Researcher: The target is a DUF4440 domain-containing protein from the Parcubacteria group.

Target sequence: MRDYKELIFELENKLQHPEVRKSVQELDGLISNDLIEFGSSGQVYTKKDVLVNLPSSTEIKFNMTDFDVIALGPDIVQSRFKTEKTNLQTGEITRSQRSSLWRNENGKWKMIFHQGTPTK

Starting minibinder: MLTPEEEEELERILRRMLRALSMMLEGMLGGAAAPASNNPEVREVEEMQRIVYRMLKRLRRRRQ

Backbone model:
Amino acid sequence: MRDYKELIFELENKLQHPEVRKSVQELDGLISNDLIEFGSSGQVYTKKDVLVNLPSSTEIKFNMTDFDVIALGPDIVQSRFKTEKTNLQTGEITRSQRSSLWRNENGKWKMIFHQGTPTK
Amino acid sequence: MLTPEEEEELERILRRMLRALSMMLEGMLGGAAAPASNNPEVREVEEMQRIVYRMLKRLRRRRQ
């Protein structure tokens, strides 16, 4: 089983870049047509939601720590990590623990699931 | 007109509200879908956060 930690770390970071989030082409290369994300208040997001979202006016500083990847099979891995976000307008810092499933689809690793839980 | 004690209590509550709204937003946003700026529930909470923050800044200035 190959270690995909560096690759998946780069893909998770890439999804948070404002320029990537504005590009349908970049997002299409990172997001599976099967994507489901759960928000902690009952939100359900799909690839369509990702592609139609406009950038927020709120500026955010993003950081990932404690990043790990677990191979579940030759074409599927799970990332697990913590985030720290700073709202640059208010100075508020929020943290979460998050996990994603990534599937290799014809040579490209794409996210098929994501969920996070806010932490103190 | 609020007393100094009431202003202190109000500041404490506004800080707690700001924290709660910030935590709520952190949970409402997905990884790939974040920020969900077209989601009206998210926009509503973001607006509340901005209002609470503005009120907190004004109160802190008065109390300095």

Modeller: All structures and outcomes here are computed predictions, untested by experiment.

Researcher: Would ordering G27R+A32V give me a better binder?

Modeller: Yes, a better one is predicted, and it becomes the incumbent. In the binder's loop, Val32 keeps alanine's backbone hydrogen bonds to target Arg21 and Glu37 and now packs against Leu15, Met111 and His114, plausibly filling a hydrophobic recess. In the first helix, Arg27 trades glycine's hydrogen bonds with target Ser40 for one to Ser41, and rests against Ser40 and Pro118. Either mutation could be responsible.

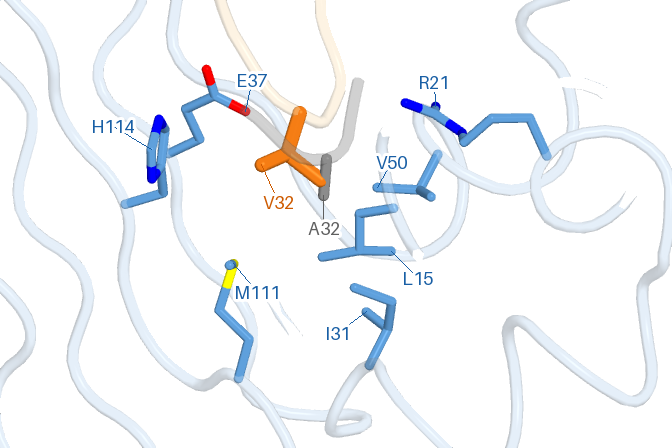
A32V beside target Leu15, Met111 and His114, with the old side chain gray, the new one orange and target residues blue. The close-ups each come from a single predicted structure, whose polar contacts are dashed; some don't hold up in repeat predictions, and the text doesn't count them.

Researcher: Does M28G+A34S+A36R damage binding?

Modeller: It does; predicted binding suffers. Binder Ser34 gains contacts with target Tyr45 and Asn53, but Arg36 brings its positive charge near target Arg21, and binder Val32 loses target Leu15. Repulsion may contribute, as may a flexible glycine in the first helix.

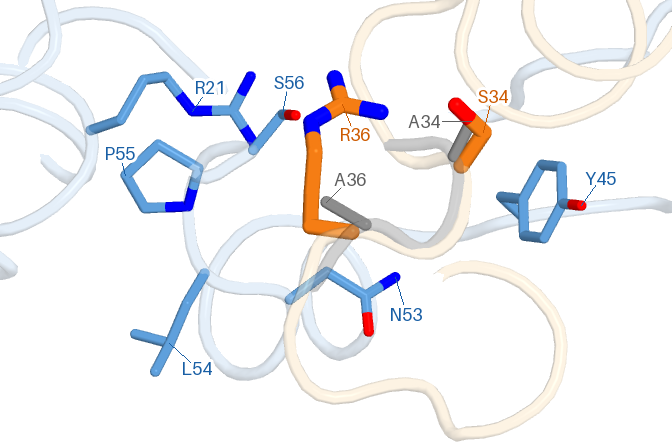
A36R and A34S near target Arg21, Tyr45 and Asn53.

Researcher: Is G30Y+N38M+E46P a favourable change?

Modeller: No, it is predicted to be highly unfavourable, with no reliable placement on the target. Binder Gly30 had offered its backbone to target Lys85 and Arg98, an arrangement tyrosine may not fit. Positions 38 and 46 made little contact, though proline could disrupt the binder's second helix.

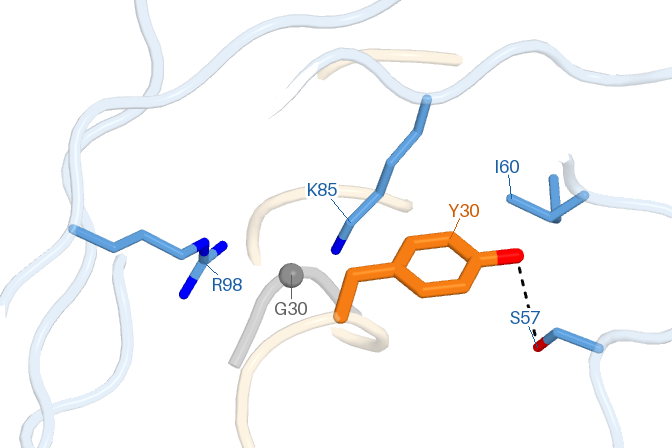
G30Y with target Lys85 and Arg98.

Researcher: Would V32Q+A33N give me a better binder?

Modeller: No, a far worse one is predicted. The binder shifts: Gln32 leaves target Leu15 and Met111 and bonds to Arg98, while Asn33 leaves target Tyr45 and Val50 and bonds to Gln16 and Glu37. The new hydrogen bonds apparently cannot replace the nonpolar packing.

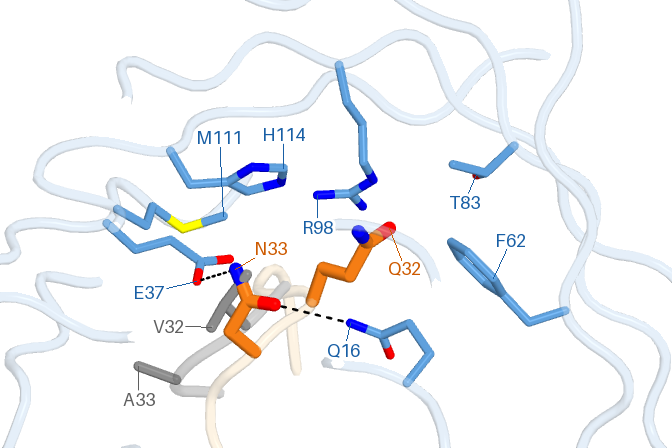
V32Q and A33N among target Gln16, Glu37 and Arg98.

Researcher: Assess whether V32L+A34H harms binding.

Modeller: It does; modelled binding is weaker. Binder Leu32 still reaches target Leu15 and Met111 and adds Leu35 and Val50, but gives up His114. The binder's His34 only grazes target Asn53. Leucine may fit less neatly than valine, although its effect is not isolated.

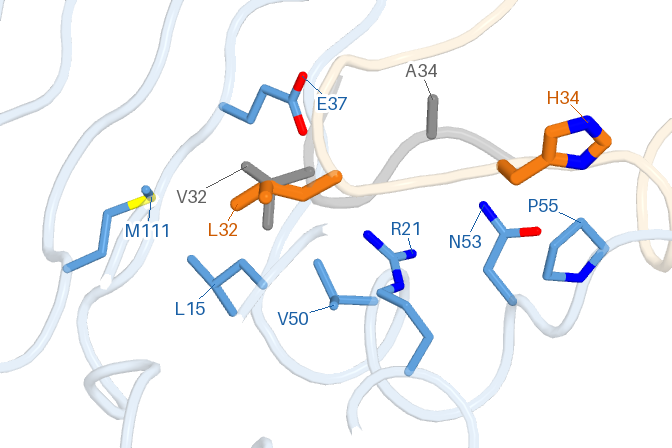
V32L and A34H near target Leu15, Asn53 and Met111.

Researcher: Is A36P+S37Q favourable?

Modeller: Yes, the prediction is favourable, and this mutant is the new incumbent. Binder Gln37 packs against target Leu54, which serine only brushed, while Pro36 gives up alanine's contact with target Ser56. Proline might help by stiffening the loop, but the contacts alone do not settle it.

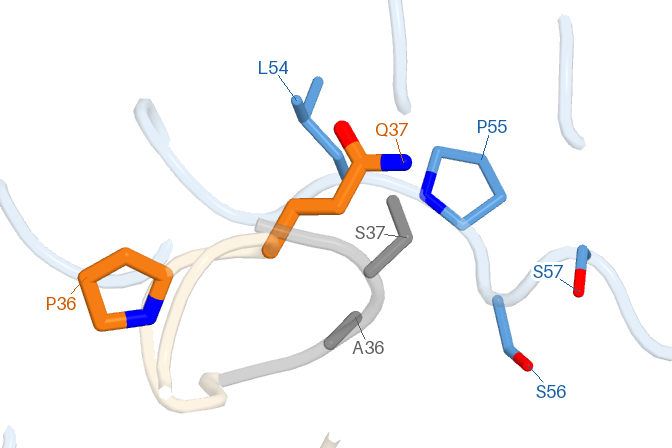
S37Q and A36P beside target Leu54 and Ser56.

Researcher: Should I order L18K+G30Y for better binding?

Modeller: No, expect a far worse binder, with no dependable bound structure. Binder Leu18 had packed against target Glu92, and Gly30 had bonded to target Lys85 and Arg98. Both mutants containing Tyr30 fare this way, which casts suspicion on it without clearing Lys18.

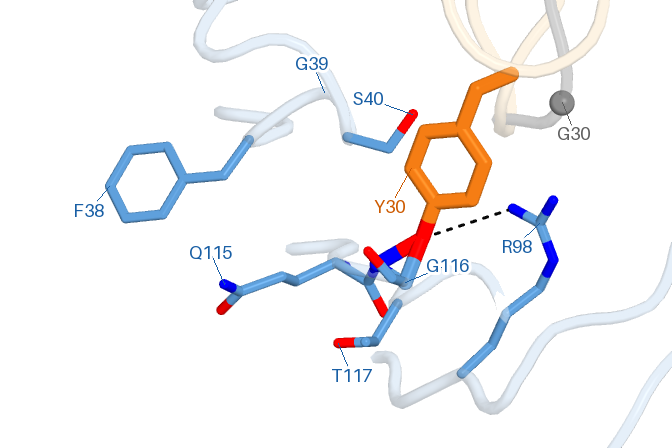
G30Y near target Phe38, Ser40 and Arg98.

Researcher: Does A34T+P35M+Y53W damage binding?

Modeller: Yes, predicted binding suffers greatly. Binder Thr34 gains hydrogen bonds to target Asn53, but Val32 loses target Leu15. In the second helix, Trp53 keeps tyrosine's contact with target Thr90 but not Gln89. Replacing binder Pro35, which made little contact, may loosen the loop; the cause remains uncertain.

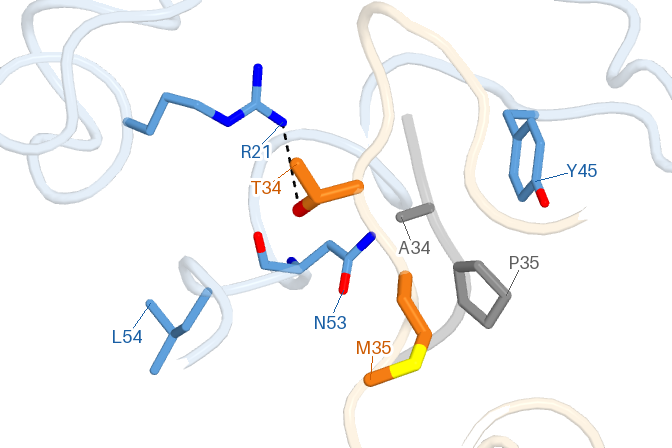
A34T and P35M near target Tyr45 and Asn53.

Researcher: Is S22N+G31W a change for the better?

Modeller: No, it is computed to be strongly unfavourable. Binder Asn22 packs against target Glu92 as serine did. Where Gly31 made only slight contact, tryptophan reaches target Phe62, Phe81 and Arg98 and bonds to Glu12. Meanwhile binder Arg19 loses its bond to target Ile93, and binder Glu26 loses target Pro118. Accommodating the ring seems to disturb the first helix.

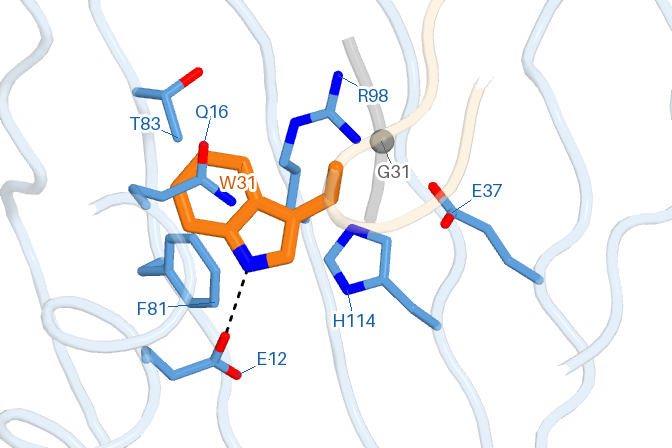
G31W among target Glu12, Phe81 and Arg98.

Researcher: Would L29N+G31A make a better binder?

Modeller: No, a much worse one is predicted. Binder Asn29 loses leucine's faint contact with target Lys85. Ala31 touches target Tyr45, but binder Arg27 and Val32 lose their packing against target Ser40 and Leu15, respectively. Perhaps the loop needs a backbone shape that glycine adopts most easily, though Asn29 could also be responsible.

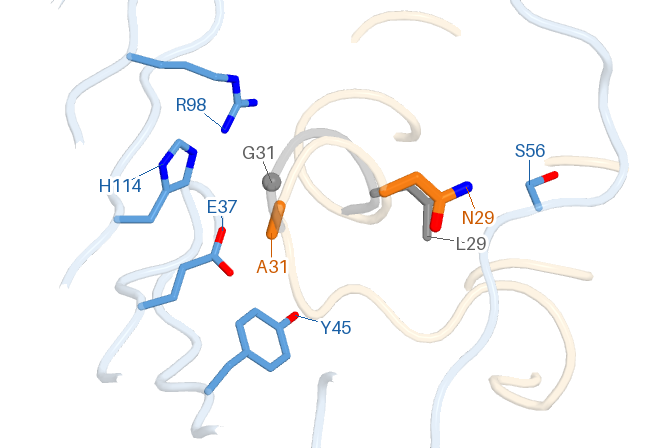
G31A and L29N with target Glu37 and Tyr45.

Researcher: Assess whether R19H+A34P hurts binding.

Modeller: It doesn't; predicted binding is about the same, and the incumbent stays. Binder His19 bonds to target Glu92 instead of Ile93 and removes a positive charge near Arg95. Pro34 gains packing against target Asn53, Leu54 and Pro55, while binder Val32 and Ala33 lose some of theirs. Gains and losses may cancel.

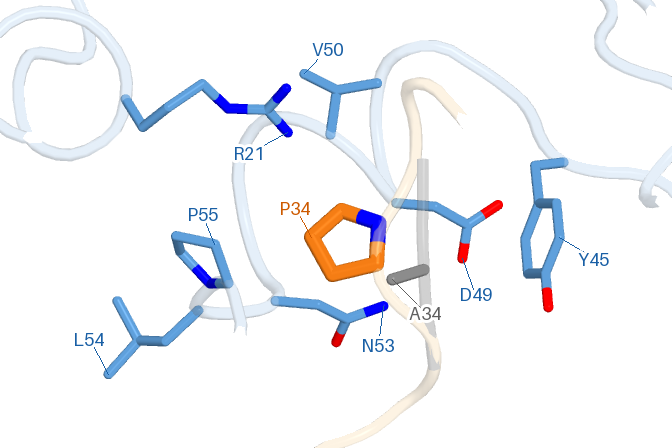
A34P beside target Asn53, Leu54 and Pro55.

Researcher: Is E46M+Y53H favourable?

Modeller: No, the prediction is unfavourable. Binder Met46 makes no lasting contact, and glutamate made little. His53 keeps the hydrogen bond to target Gln89's backbone but packs only against Thr90, so the smaller ring may cover this loop less well. Binder Arg27 and Val32 also lose packing.

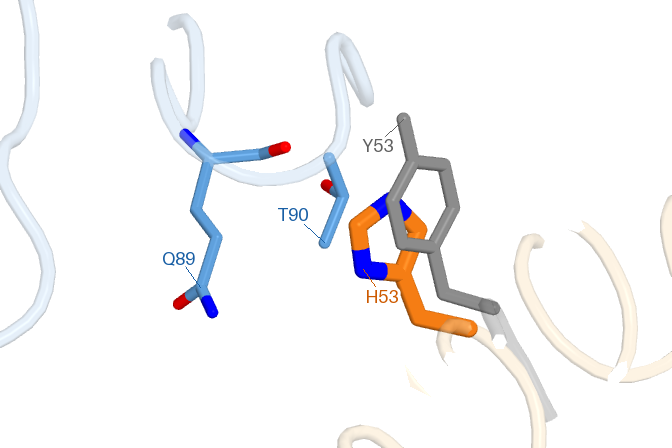
Y53H beside target Gln89 and Thr90.

Researcher: Would ordering E26W+A34Y+Q37I improve on the incumbent?

Modeller: No, predicted binding is far worse, and no convincing complex emerges. Binder Glu26 had formed salt bridges with target Lys85 and Arg98, which tryptophan cannot do. That is a likely cause, though the mutant also adds bulk at binder position 34 and replaces Gln37, which lay against target Leu54.

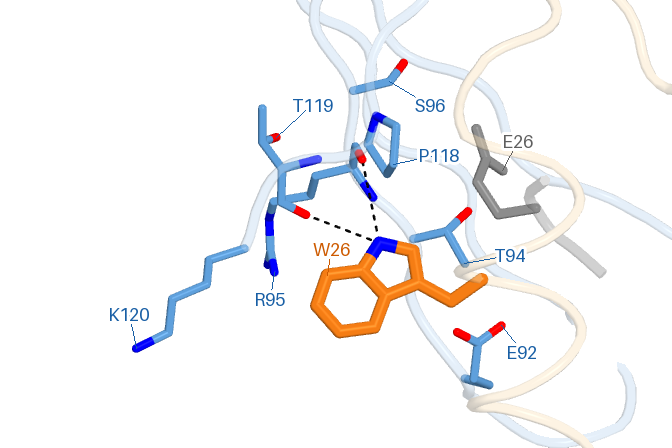
E26W near target Thr94, Ser96 and Pro118.

Researcher: Does E46K+Q49E+Y53W damage binding?

Modeller: It doesn't; predicted binding improves, making this the incumbent. Binder Trp53 loses tyrosine's hydrogen bond but packs against both target Gln89 and Thr90. Lys46 has no lasting contact, and Glu49, like glutamine, only skims target Asn87. These opposite charges might steady the second helix, but the contacts leave the gain unexplained. The earlier Trp53 mutant may have suffered from its loop mutations.

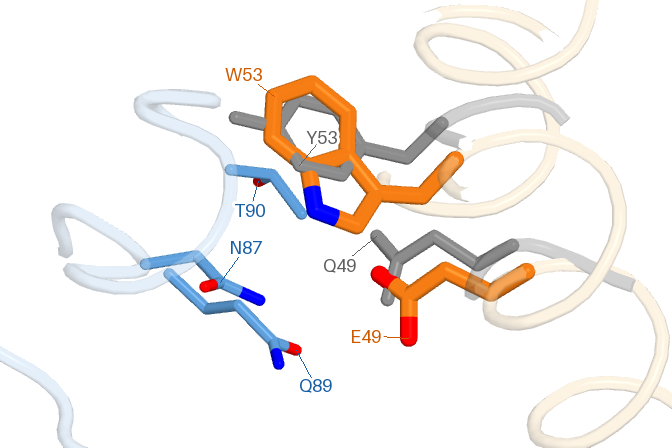
Y53W and Q49E near target Asn87, Gln89 and Thr90.

Researcher: Is G31Y+A33N+Q37T a favourable change?

Modeller: No, it is predicted to be very unfavourable. Binder Tyr31 reaches target Phe62 and Phe81 and bonds to Glu12, much as tryptophan did, but neighbouring Gly30 loses its bonds to target Lys85 and Arg98. Binder Asn33 loses alanine's contacts with target Glu37 and Tyr45, and Thr37 has no steady partner. Again, added contacts seem to displace more useful ones.

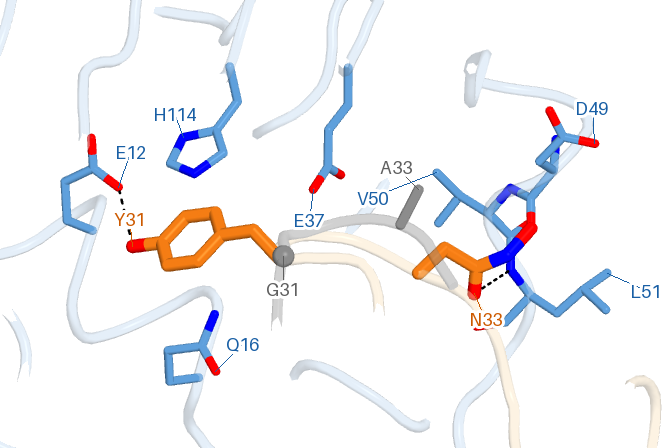
G31Y and A33N among target Glu12, Glu37 and Asp49.

Researcher: Would S22Q+E26Q give me a better binder?

Modeller: No, a far worse one is predicted, without a trustworthy bound position. Binder Ser22 made only marginal contact. Gln26 is nearly glutamate's size but cannot form its salt bridges to target Lys85 and Arg98. Together with the Trp26 mutant, this suggests that the charge matters, although neither changes that position alone.

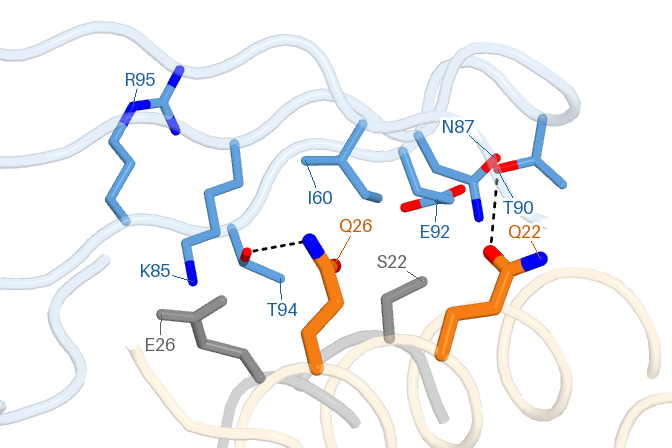
E26Q and S22Q near target Lys85, Glu92 and Thr94.

Researcher: Assess whether G31I+W53Y damages binding.

Modeller: It does; predicted binding falls sharply. Binder Tyr53 regains its hydrogen bond to target Gln89 and was present in earlier incumbents, so Ile31 is the likelier cause. It packs against target Phe62, Arg98 and His114, while binder Gly30 loses its bonds to target Lys85 and Arg98, possibly because the loop is distorted.

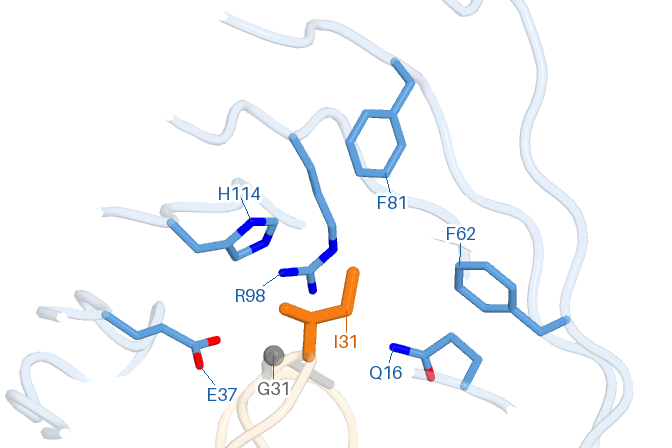
G31I among target Phe62, Arg98 and His114.

Researcher: Which design is best overall?

Modeller: The one carrying G27R+A32V+A36P+S37Q+E46K+Q49E+Y53W. It is predicted to bind far better than the start, with a confidently modelled interface.

Final sequence: MLTPEEEEELERILRRMLRALSMMLERMLGGVAAPPQNNPEVREVKEMERIVWRMLKRLRRRRQ

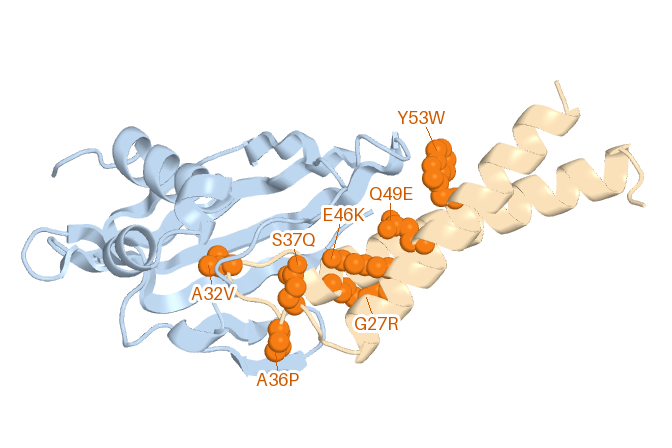
The final complex, with the target pale blue, the binder pale orange and side chains that differ from the start as orange spheres.

Researcher: What does this target want from a binder?

Modeller: The predictions favour a negative charge at binder position 26, facing target Lys85 and Arg98, and glycines at 30 and 31. They favour valine at 32 against target Leu15, Met111 and His114, and alanine at 33 against target Tyr45 and Val50, with both backbones bonding to target Glu37.

Around this core, binder Leu18 and Arg19 meet target Glu92, and binder Arg27 lies against target Ser40 and Pro118. A large aromatic at binder position 53 covers target Gln89 and Thr90, and proline at 36 with glutamine at 37 appears to suit the loop.

The predictions argue against neutralising binder Glu26, replacing either of those glycines, putting polar side chains at 32 or 33, or placing positive charge near target Arg21. Since the mutations came in groups, these preferences are inferences, but preserving the loop's fit appears to matter more than adding contacts.